# Reading a nanobody interface on a haloarchaeal lyase

A loop histidine, flanked by hydrophobic side chains, marks the binding site on L-malyl-CoA/beta-methylmalyl-CoA lyase (citE1) from Haloarcula marismortui. The binder is a 125-residue nanobody. All structures and binding effects here are predicted by computation rather than measured in a laboratory.

Target sequence: MTRLCRTFQTAPAAIPNDNSAKFLVSGLTSKGFQAPDWLVPDIEDGTAPSMKDEAVDNIIEHIPDHADDFAGDILPRVEWAYDDANARERGIEQVTRLAEAVGEELDGFVFPKVGRLDDVRDAAGVIADAERDAGLPEGTLEMAIILETAPGRSDLREICQYATDSRLSGLVFGPVDYTAELGGRTLDGERPRWDGLLEALSNETSAADIVAIGGPFDQLFHERAGVTYYNAEGYADQVAYEATIGIDGSWSLHPKQTEQANRIHMPTVEEMERDLHKIESFNEAKREGTGAVVVDGQMVDEATYKNFANTVKTVRAIDETHPAQTEAYYDDDLLARARDVELIFG

Starting nanobody: QVQLVESGGGMVQPGGSLRLSCAASGFTFSSYEMSWVRRAPGKGPEWVSTISSSGGSTSYADSVKGRFTISRDNAKNTLYLQMNSLKPEDTALYYCARGFKVYYHGKTYYGMDVWGQGTQVTVSS

Here is the predicted structure of the unmutated complex.
């Protein structure tokens, strides 16, 4: 796993208020565990139809002021839909404008409502054209897509196989649009979980070595007696489930959700101590010419070593991007071991 | 650590006045809307008042309009609630709360994510 994305935070790029860029700037300036790995300035569903041009203007205005201080990646979500030529035309214009004006500060784009593989290739071609027109090296801008249509779901495997040789680096689940396209319903506030889809997403993205990102959690608040308060436990439950089935990151609608998801996707101190011990013990046995060893009652060989190495690789990726987070989360001795241990197999 | 600490509660007779304070630390106070919420004995929480991050906009529950005034001093990281013409039904534990907004699918959602320990106000003859 070489692409860090514990958190995919959408922030509306324009809202109908005096400070239309408020949430965009808040995302760009978040600190500590509220800083997302991926910030997604949202031109698409997060911005009203009458404000799409203002959203693009806000991104162009504010990204240069903040990009040097933002540690994560910045990938705007543009308009797109496999079955709507007007949405595609607006998306092409948005990618073109953004790549020209701020393409050196951006890391890529997110395309919603993609269809089958050919539509994904069309979206990748839009980015490629925009790179050439802006004078950017080929492959500068990556692509993530939102899996939220029936045709997209049908081609999930083919789309992931395409990613192995392309700019496509991540797939994101969009449950609201997916449910609507299938004719599904939300009854009495209950949403489908789509566990089978999430498991397929985890499997196919893992086979292609790209990131999988879960869908948003929009039950943001409890309400009781006229008071609304944050639903921390509901979001934590969804993120924990996503993590246990191998989803790499979680969709966040706000820095508060980002903080929770960043922390839940951290390897725990216990996991880190356990896996480091097994790696260190195997490395010692390997110097003695042994190909497998039993550590704490478990056989450790080259095949199982990779599981323990993934913990260290994940921590190192976080540490490289957000050293303040790892230094706050792990004690100095444990973090030094994670930084220093040799990964013989990987 | 984000922290909110209320003070200024006490016992007062009907018709009296109290001023509550809330000291904030661990975050950029001037960037957040702030609220007062109260909890009467045996009842759920009740929203009292909200003030914008700059202090330029205020709102109040109908039960306290004209009697309570919310204010803030961003230089001192402090939120205030001036309570006048107090009634027995104002008896409650008063909490300072930090708010935040989420814009999602064309709607703005407002809620509260950090609370203080509360300060007790008792209005009795």
């Amino acid at each position: 796993m070489t692409r860090l994305c514990r958190t995919f935070q959408t922030a509306p790029a324009a809202i109908p208020n005096d400070n239309s860029a408020k949430f965009l700037v808040s995302g760009l300036t978040s600190k500590g565990f509220q800083a997302p790995d991926w910030l997604v300035p949202d031109i698409e569903d997060g911005t009203a139809p009458s404000m799409k041009d203002e959203a693009v203007d806000n991104i162009i205005e504010h990204i240069p002021d903040h990009a040097d201080d933002f540690a994560g990646d910045i990938l705007p979500r543009v308009e797109w839909a496999y079955d709507d030529a007007n949405a595609r035309e607006r998306g092409i214009e948005q990618v073109t404008r953004l790549a020209e004006a701020v393409g050196e500060e951006l890391d890529g784009f997110v395309f919603p409502k993609v269809g089958r593989l050919d539509d994904v290739r069309d979206a990748a071609g839009v980015i490629a054209d925009a790179e050439r027109d802006a004078g950017l090296p080929e492959g500068t801008l990556e692509m993530a897509i939102i899996l939220e249509t029936a045709p997209g779901r049908s081609d999930l495997r083919e789309i992931c196989q395409y990613a192995t040789d392309s700019r496509l680096s991540g797939l994101v689940f969009g449950p609201v649009d997916y449910t609507a396209e299938l004719g599904g319903r939300t009854l009495d506030g209950e949403r489908p979980r789509w566990d089978g889809l999430l498991e397929a997403l985890s499997n196919e993205t893992s086979a292609a070595d790209i990131v999988a990102i879960g869908g948003p959690f929009d039950q943001l608040f409890h309400e009781r007696a006229g008071v609304t308060y944050y639903n921390a436990e509901g979001y934590a439950d969804q993120v924990a489930y996503e993590a246990t089935i191998g989803i790499d990151g979680s969709w966040s609608l706000h820095p508060k959700q980002t903080e929770q998801a960043n922390r839940i996707h951290m390897p725990t101190v216990e996991e880190m101590e356990r896996d480091l011990h097994k790696i260190e013990s195997f490395n010692e046995a390997k110097r003695e010419g042994t190909g497998a060893v039993v550590v704490d009652g478990q056989m450790v060989d080259e095949a199982t070593y990779k599981n323990f190495a993934n913990t260290v690789k994940t921590v190192r990726a976080i540490d490289e991007t957000h050293p303040a987070q790892t230094e706050a989360y792990y004690d100095d001795d444990l973090l030094a071991r994670a930084r220093d241990v040799e990964l013989i197999f990987g | 650590q984000v922290q909110l600490v209320e003070s200024g509660g006490g016992m007062v007779q009907p018709g009296g006045s109290l001023r509550l304070s809330c000291a904030a630390s661990g975050f950029t106070f001037s960037s957040y809307e702030m609220s007062w919420v109260r909890r009467a004995p045996g009842k759920g929480p009740e929203w009292v008042s909200t003030i914008s991050s700059s202090g330029g906009s205020t709102s109040y529950a109908d039960s306290v309009k004209g009697r309570f005034t919310i204010s803030r001093d961003n230089a001192k990281n402090t939120l205030y609630l001036q309570m006048n013409s107090l009634k027995p039904e104002d008896t409650a534990l008063y909490y300072c709360a930090r708010g935040f907004k989420v814009y999602y699918h064309g709607k703005t959602y407002y809620g509260m994510d950090v609370w203080g320990q509360g300060t007790q106000v008792t209005v009795s003859s």

Numbering is sequential along each chain, with no antibody scheme. Each variant is built from and compared with the reference, the best design so far.

## CDR3 around target His254

Should the Phe100Leu, Val102Tyr, Tyr104Lys, Met112Phe variant be considered a downgrade from the starting nanobody?

Prediction: Yes, a large one. Originally, binder Phe100 and Val102 rest against target His254 and nearby hydrophobic residues, Tyr104 meets target Asp218 and Leu253, and Met112 forms backbone hydrogen bonds with target Thr228 and Tyr230. The variant cannot be placed reliably on the target, and no single mutation can be blamed.

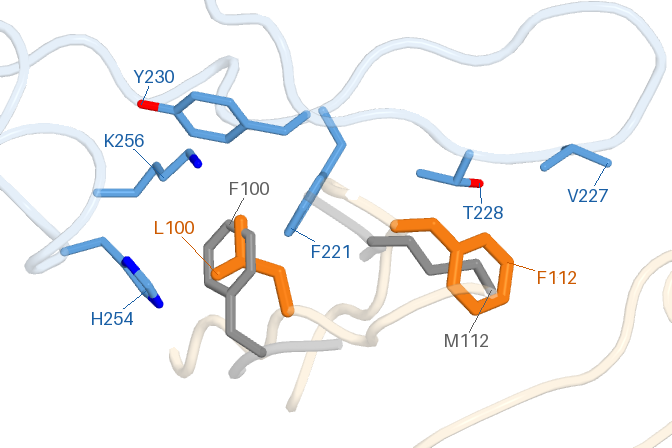
Phe100Leu and Met112Phe near target Phe221, Tyr230 and His254, with old side chains gray, new ones orange and target residues blue. Dashes in these pictures mark polar contacts in a single prediction; the discussion ignores those that don't recur across predictions.

Would the Lys101Thr, His105Ser, Lys107Thr, Thr108Leu, Tyr109Arg variant be a stronger or a weaker candidate?

Prediction: Stronger, it seems, and it becomes the reference. Leu108 reaches target Phe23, where threonine has no lasting partner. Arg109 keeps target Phe221 but loses Leu220, while the other mutated positions touch little or nothing. The new hydrophobic contact may help, but its effect is not isolated.

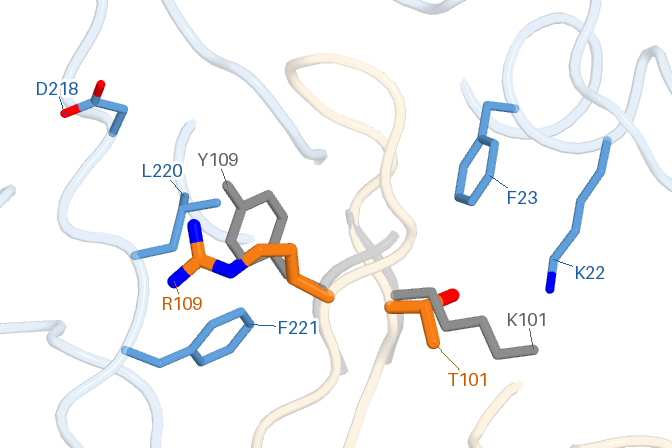
Tyr109Arg and Lys101Thr beside target Lys22, Phe23, Leu220 and Phe221.

Do Val102Ile, Ser105Arg and Arg109Tyr together weaken or strengthen the binder's grip?

Prediction: They weaken it. Ile102 adds target Leu253, Tyr109 regains target Leu220, and Arg105 forms salt bridges with target Asp45 and Asp177. These added contacts do not explain the decline.

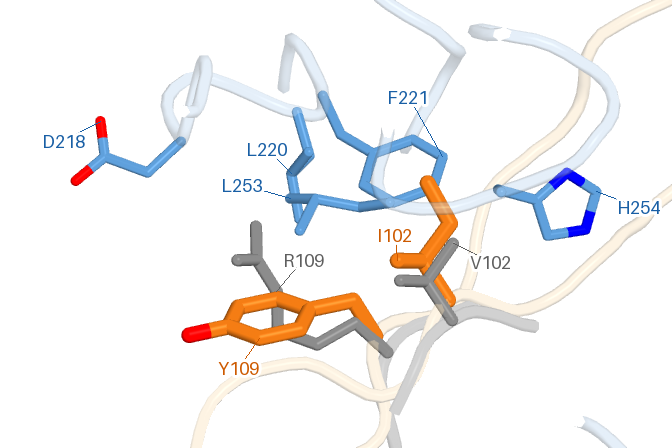
Val102Ile and Arg109Tyr with target Leu220, Phe221, Leu253 and His254.

Claim: the Thr101Glu, Val102Thr, Ser105Arg variant binds better than the reference. Agree or disagree?

Prediction: Disagree; it is expected to bind worse. Glu101 gains a salt bridge to target Lys22 and a backbone hydrogen bond to His254, and Arg105 again pairs with the target aspartates. Thr102 keeps valine's target partners, Leu220 and His254, but its hydroxyl may be costly to bury there.

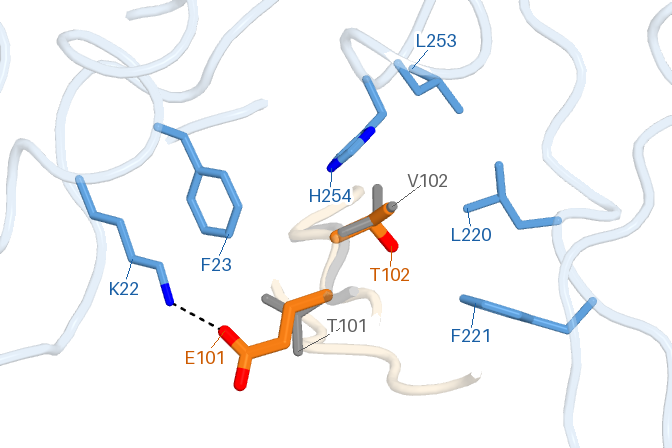
Val102Thr and Thr101Glu near target Lys22, Leu220 and His254.

Would Thr101Glu with Val102Tyr leave the nanobody binding any differently from the reference?

Prediction: Yes, far more weakly. Glu101 again pairs with target Lys22 and Tyr102 adds target Phe221, but binder Met112 loses target Val227. One inference is that a ring is too bulky for position 102 and displaces the loop.

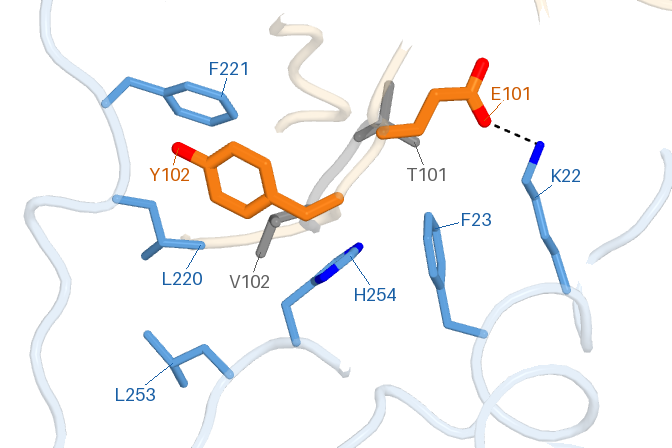
Val102Tyr and Thr101Glu among target Lys22, Leu220, Phe221 and His254.

## The target surface from Ile15 to Phe23

Is the Thr50Tyr, Ser105Arg, Leu108Tyr variant a downgrade from the reference?

Prediction: No, an upgrade, and all three mutations carry forward. Tyr108 trades target Phe23 for Ile15 and Pro16 and hydrogen-bonds to the Pro16 backbone, which a leucine side chain cannot do. Arg105 reaches target Asp45, Asp177 and Val176, while Tyr50 has no stable partner. Binder Met112 loses target Val227 here too, so that loss alone seems not to explain the previous result.

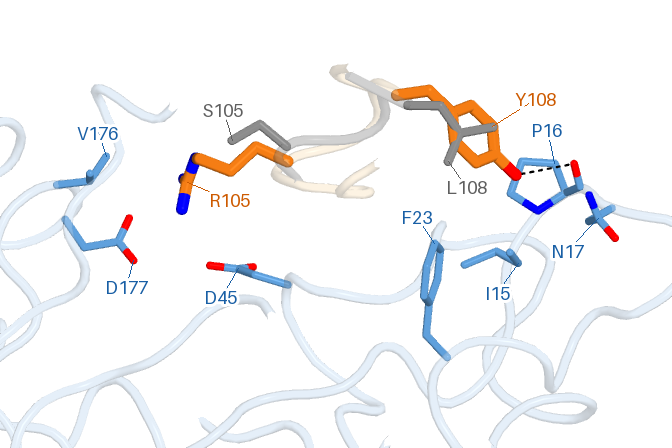
Leu108Tyr and Ser105Arg with target Ile15, Pro16, Asp45 and Asp177.

Would Tyr50Thr, Tyr104Trp and Tyr108Leu make a stronger or a weaker candidate?

Prediction: Weaker, it seems. Trp104 adds target Pro216 and a hydrogen bond to Asp218, but Leu108 gives up target Ile15 and Pro16 for Phe23. Losing the tyrosine's ring and hydrogen bond plausibly outweighs the gains.

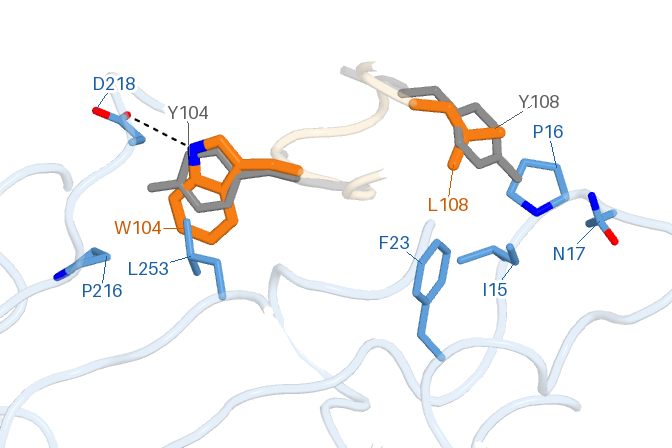
Tyr104Trp and Tyr108Leu beside target Pro16, Phe23, Pro216 and Asp218.

Is the grip weakened or strengthened by Tyr50Thr, Thr101Glu and Tyr108Ile?

Prediction: Weakened. Ile108 holds no lasting contact, and Glu101's salt bridge to target Lys22 does not rescue the variant. This again suggests that Tyr108 matters, although binder Tyr50 leaves with it both times.

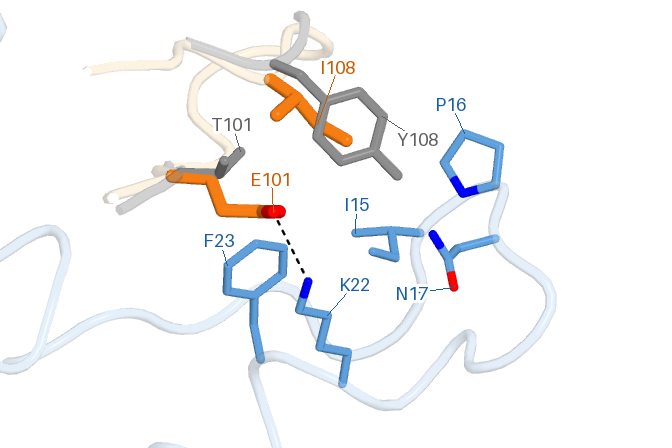
Thr101Glu and Tyr108Ile near target Ile15, Pro16 and Lys22.

Claim: Ser53Glu with Thr101Tyr improves on the reference. Agree or disagree?

Prediction: Disagree; modelled binding is worse. Glu53 gains a salt bridge to target Lys22. Tyr101 hydrogen-bonds to that lysine and leans on target Phe23, which threonine only grazes. The contacts offer no clear reason for the loss.

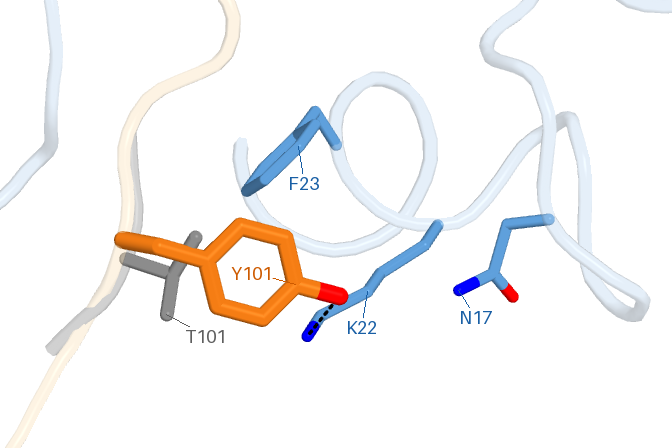
Thr101Tyr with target Asn17, Lys22 and Phe23.

## The rim and the framework

Would Ser31Arg with Pro45Arg change how the nanobody binds?

Prediction: Yes, it binds more strongly in the model and becomes the reference. In CDR1, Arg31 hydrogen-bonds to target Ser26 and Thr29, which the short serine does not engage. Framework Arg45 only brushes target Ala225 and Val227, where proline sits closer. Elsewhere, binder Arg109 gains target Leu220 and binder Trp115 gains target Tyr229. Arg31 is the likelier contributor, though it is not tested alone.

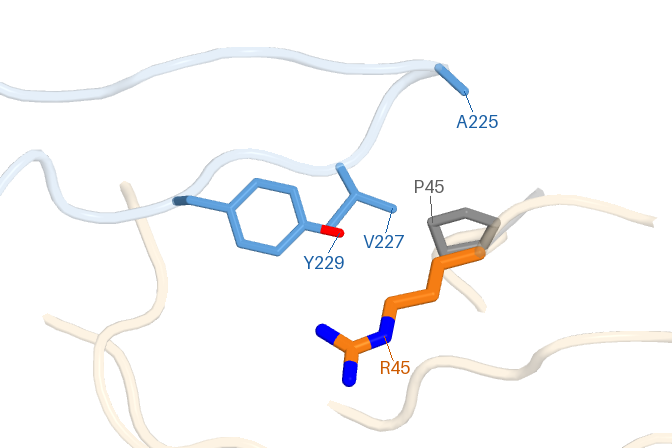
Pro45Arg beside target Ala225, Val227 and Tyr229.

Should Arg105Met count as a downgrade?

Prediction: No, essentially a lateral move, and Arg105 stays. Methionine loses the salt bridge to target Asp45 and the contact with Val176. These apparently add little, perhaps because pairing charges barely repays the cost of stripping away their water.

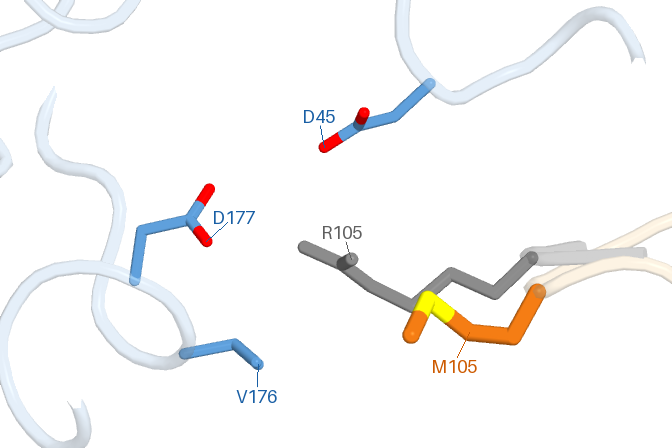
Arg105Met near target Asp45, Val176 and Asp177.

Would Ser53Glu alone give a stronger or a weaker candidate?

Prediction: Neither; it seems equivalent, and Ser53 stays. The new salt bridge to target Lys22 brings no evident benefit. This points to Thr101Tyr as the liability in the earlier pair, although the reference has since changed.

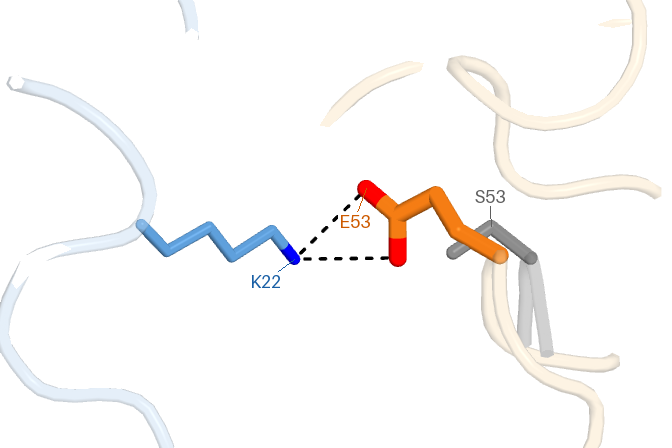
Ser53Glu with target Lys22.

Would Val5Gln make any difference to binding?

Prediction: Essentially none, and the reference stands. Neither side chain at this framework position engages the target. Binder Asp113 gains contact with target Lys256 while binder Arg109 loses target Asp218 and Leu220, with no apparent net effect.

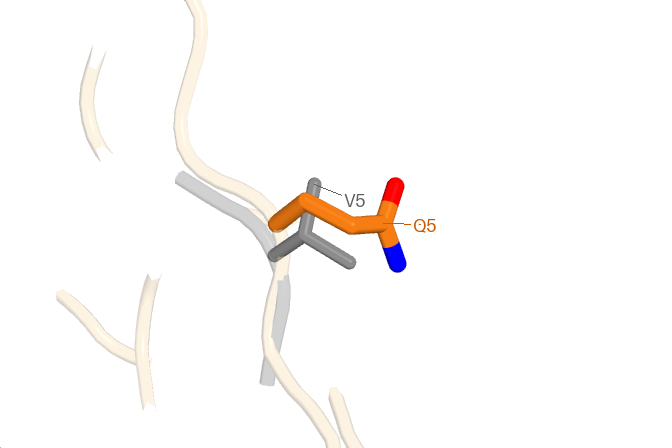
Val5Gln, with no target residue close enough to draw.

Claim: the Arg31Ser, Arg45Pro, Ser53His variant is a better binder than the reference. Agree or disagree?

Prediction: Disagree; it is computed to bind worse. Ser31 loses the hydrogen bonds to target Ser26 and Thr29, Pro45 settles back against target Val227, and His53 only skims target Lys22. This fits a useful role for Arg31 without isolating it.

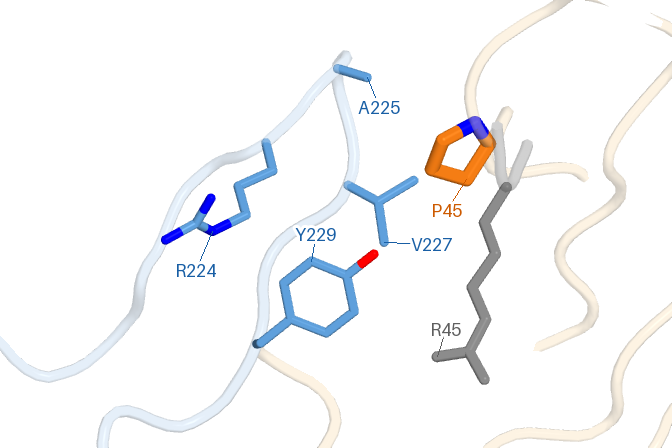
Arg45Pro near target Arg224, Ala225, Val227 and Tyr229.

## The whole interface

The best design carries Ser31Arg, Pro45Arg, Thr50Tyr, Lys101Thr, His105Arg, Lys107Thr, Thr108Tyr and Tyr109Arg. It is predicted to be a far better binder than the start, with a confidently modelled interface.

Final nanobody: QVQLVESGGGMVQPGGSLRLSCAASGFTFSRYEMSWVRRAPGKGREWVSYISSSGGSTSYADSVKGRFTISRDNAKNTLYLQMNSLKPEDTALYYCARGFTVYYRGTYRYGMDVWGQGTQVTVSS

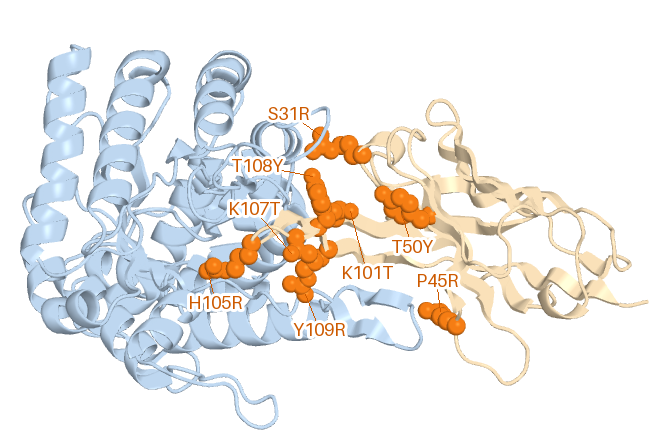
The final complex, with the target pale blue, the binder pale orange and side chains that differ from the start as orange spheres.

The predictions favor an interface carried by CDR3. Binder Phe100 and a small, nonpolar Val102 cover target His254 and its hydrophobic neighbours. Binder Tyr103 and Tyr108 lay aromatic rings against target Ile15 and Pro16, with Tyr108 adding a hydrogen bond, and binder Tyr104 meets target Asp218 and Leu253. Binder Met112 pairs its backbone with the target strand at Thr228 and Tyr230, with framework Trp115 alongside. At the rim, they favor a long hydrogen-bond donor, Arg31, facing target Ser26 and Thr29. Its effect is never separated from that of binder Arg45, nor Tyr108's from that of binder Tyr50.

The predictions disfavor every variant that replaces binder Val102 or Tyr108, or puts glutamate or tyrosine at position 101, though each such mutation comes with others. Salt bridges to target Lys22 or Asp45 show no clear predicted benefit on their own, so they appear a poor trade for well-fitted hydrophobic and aromatic contacts.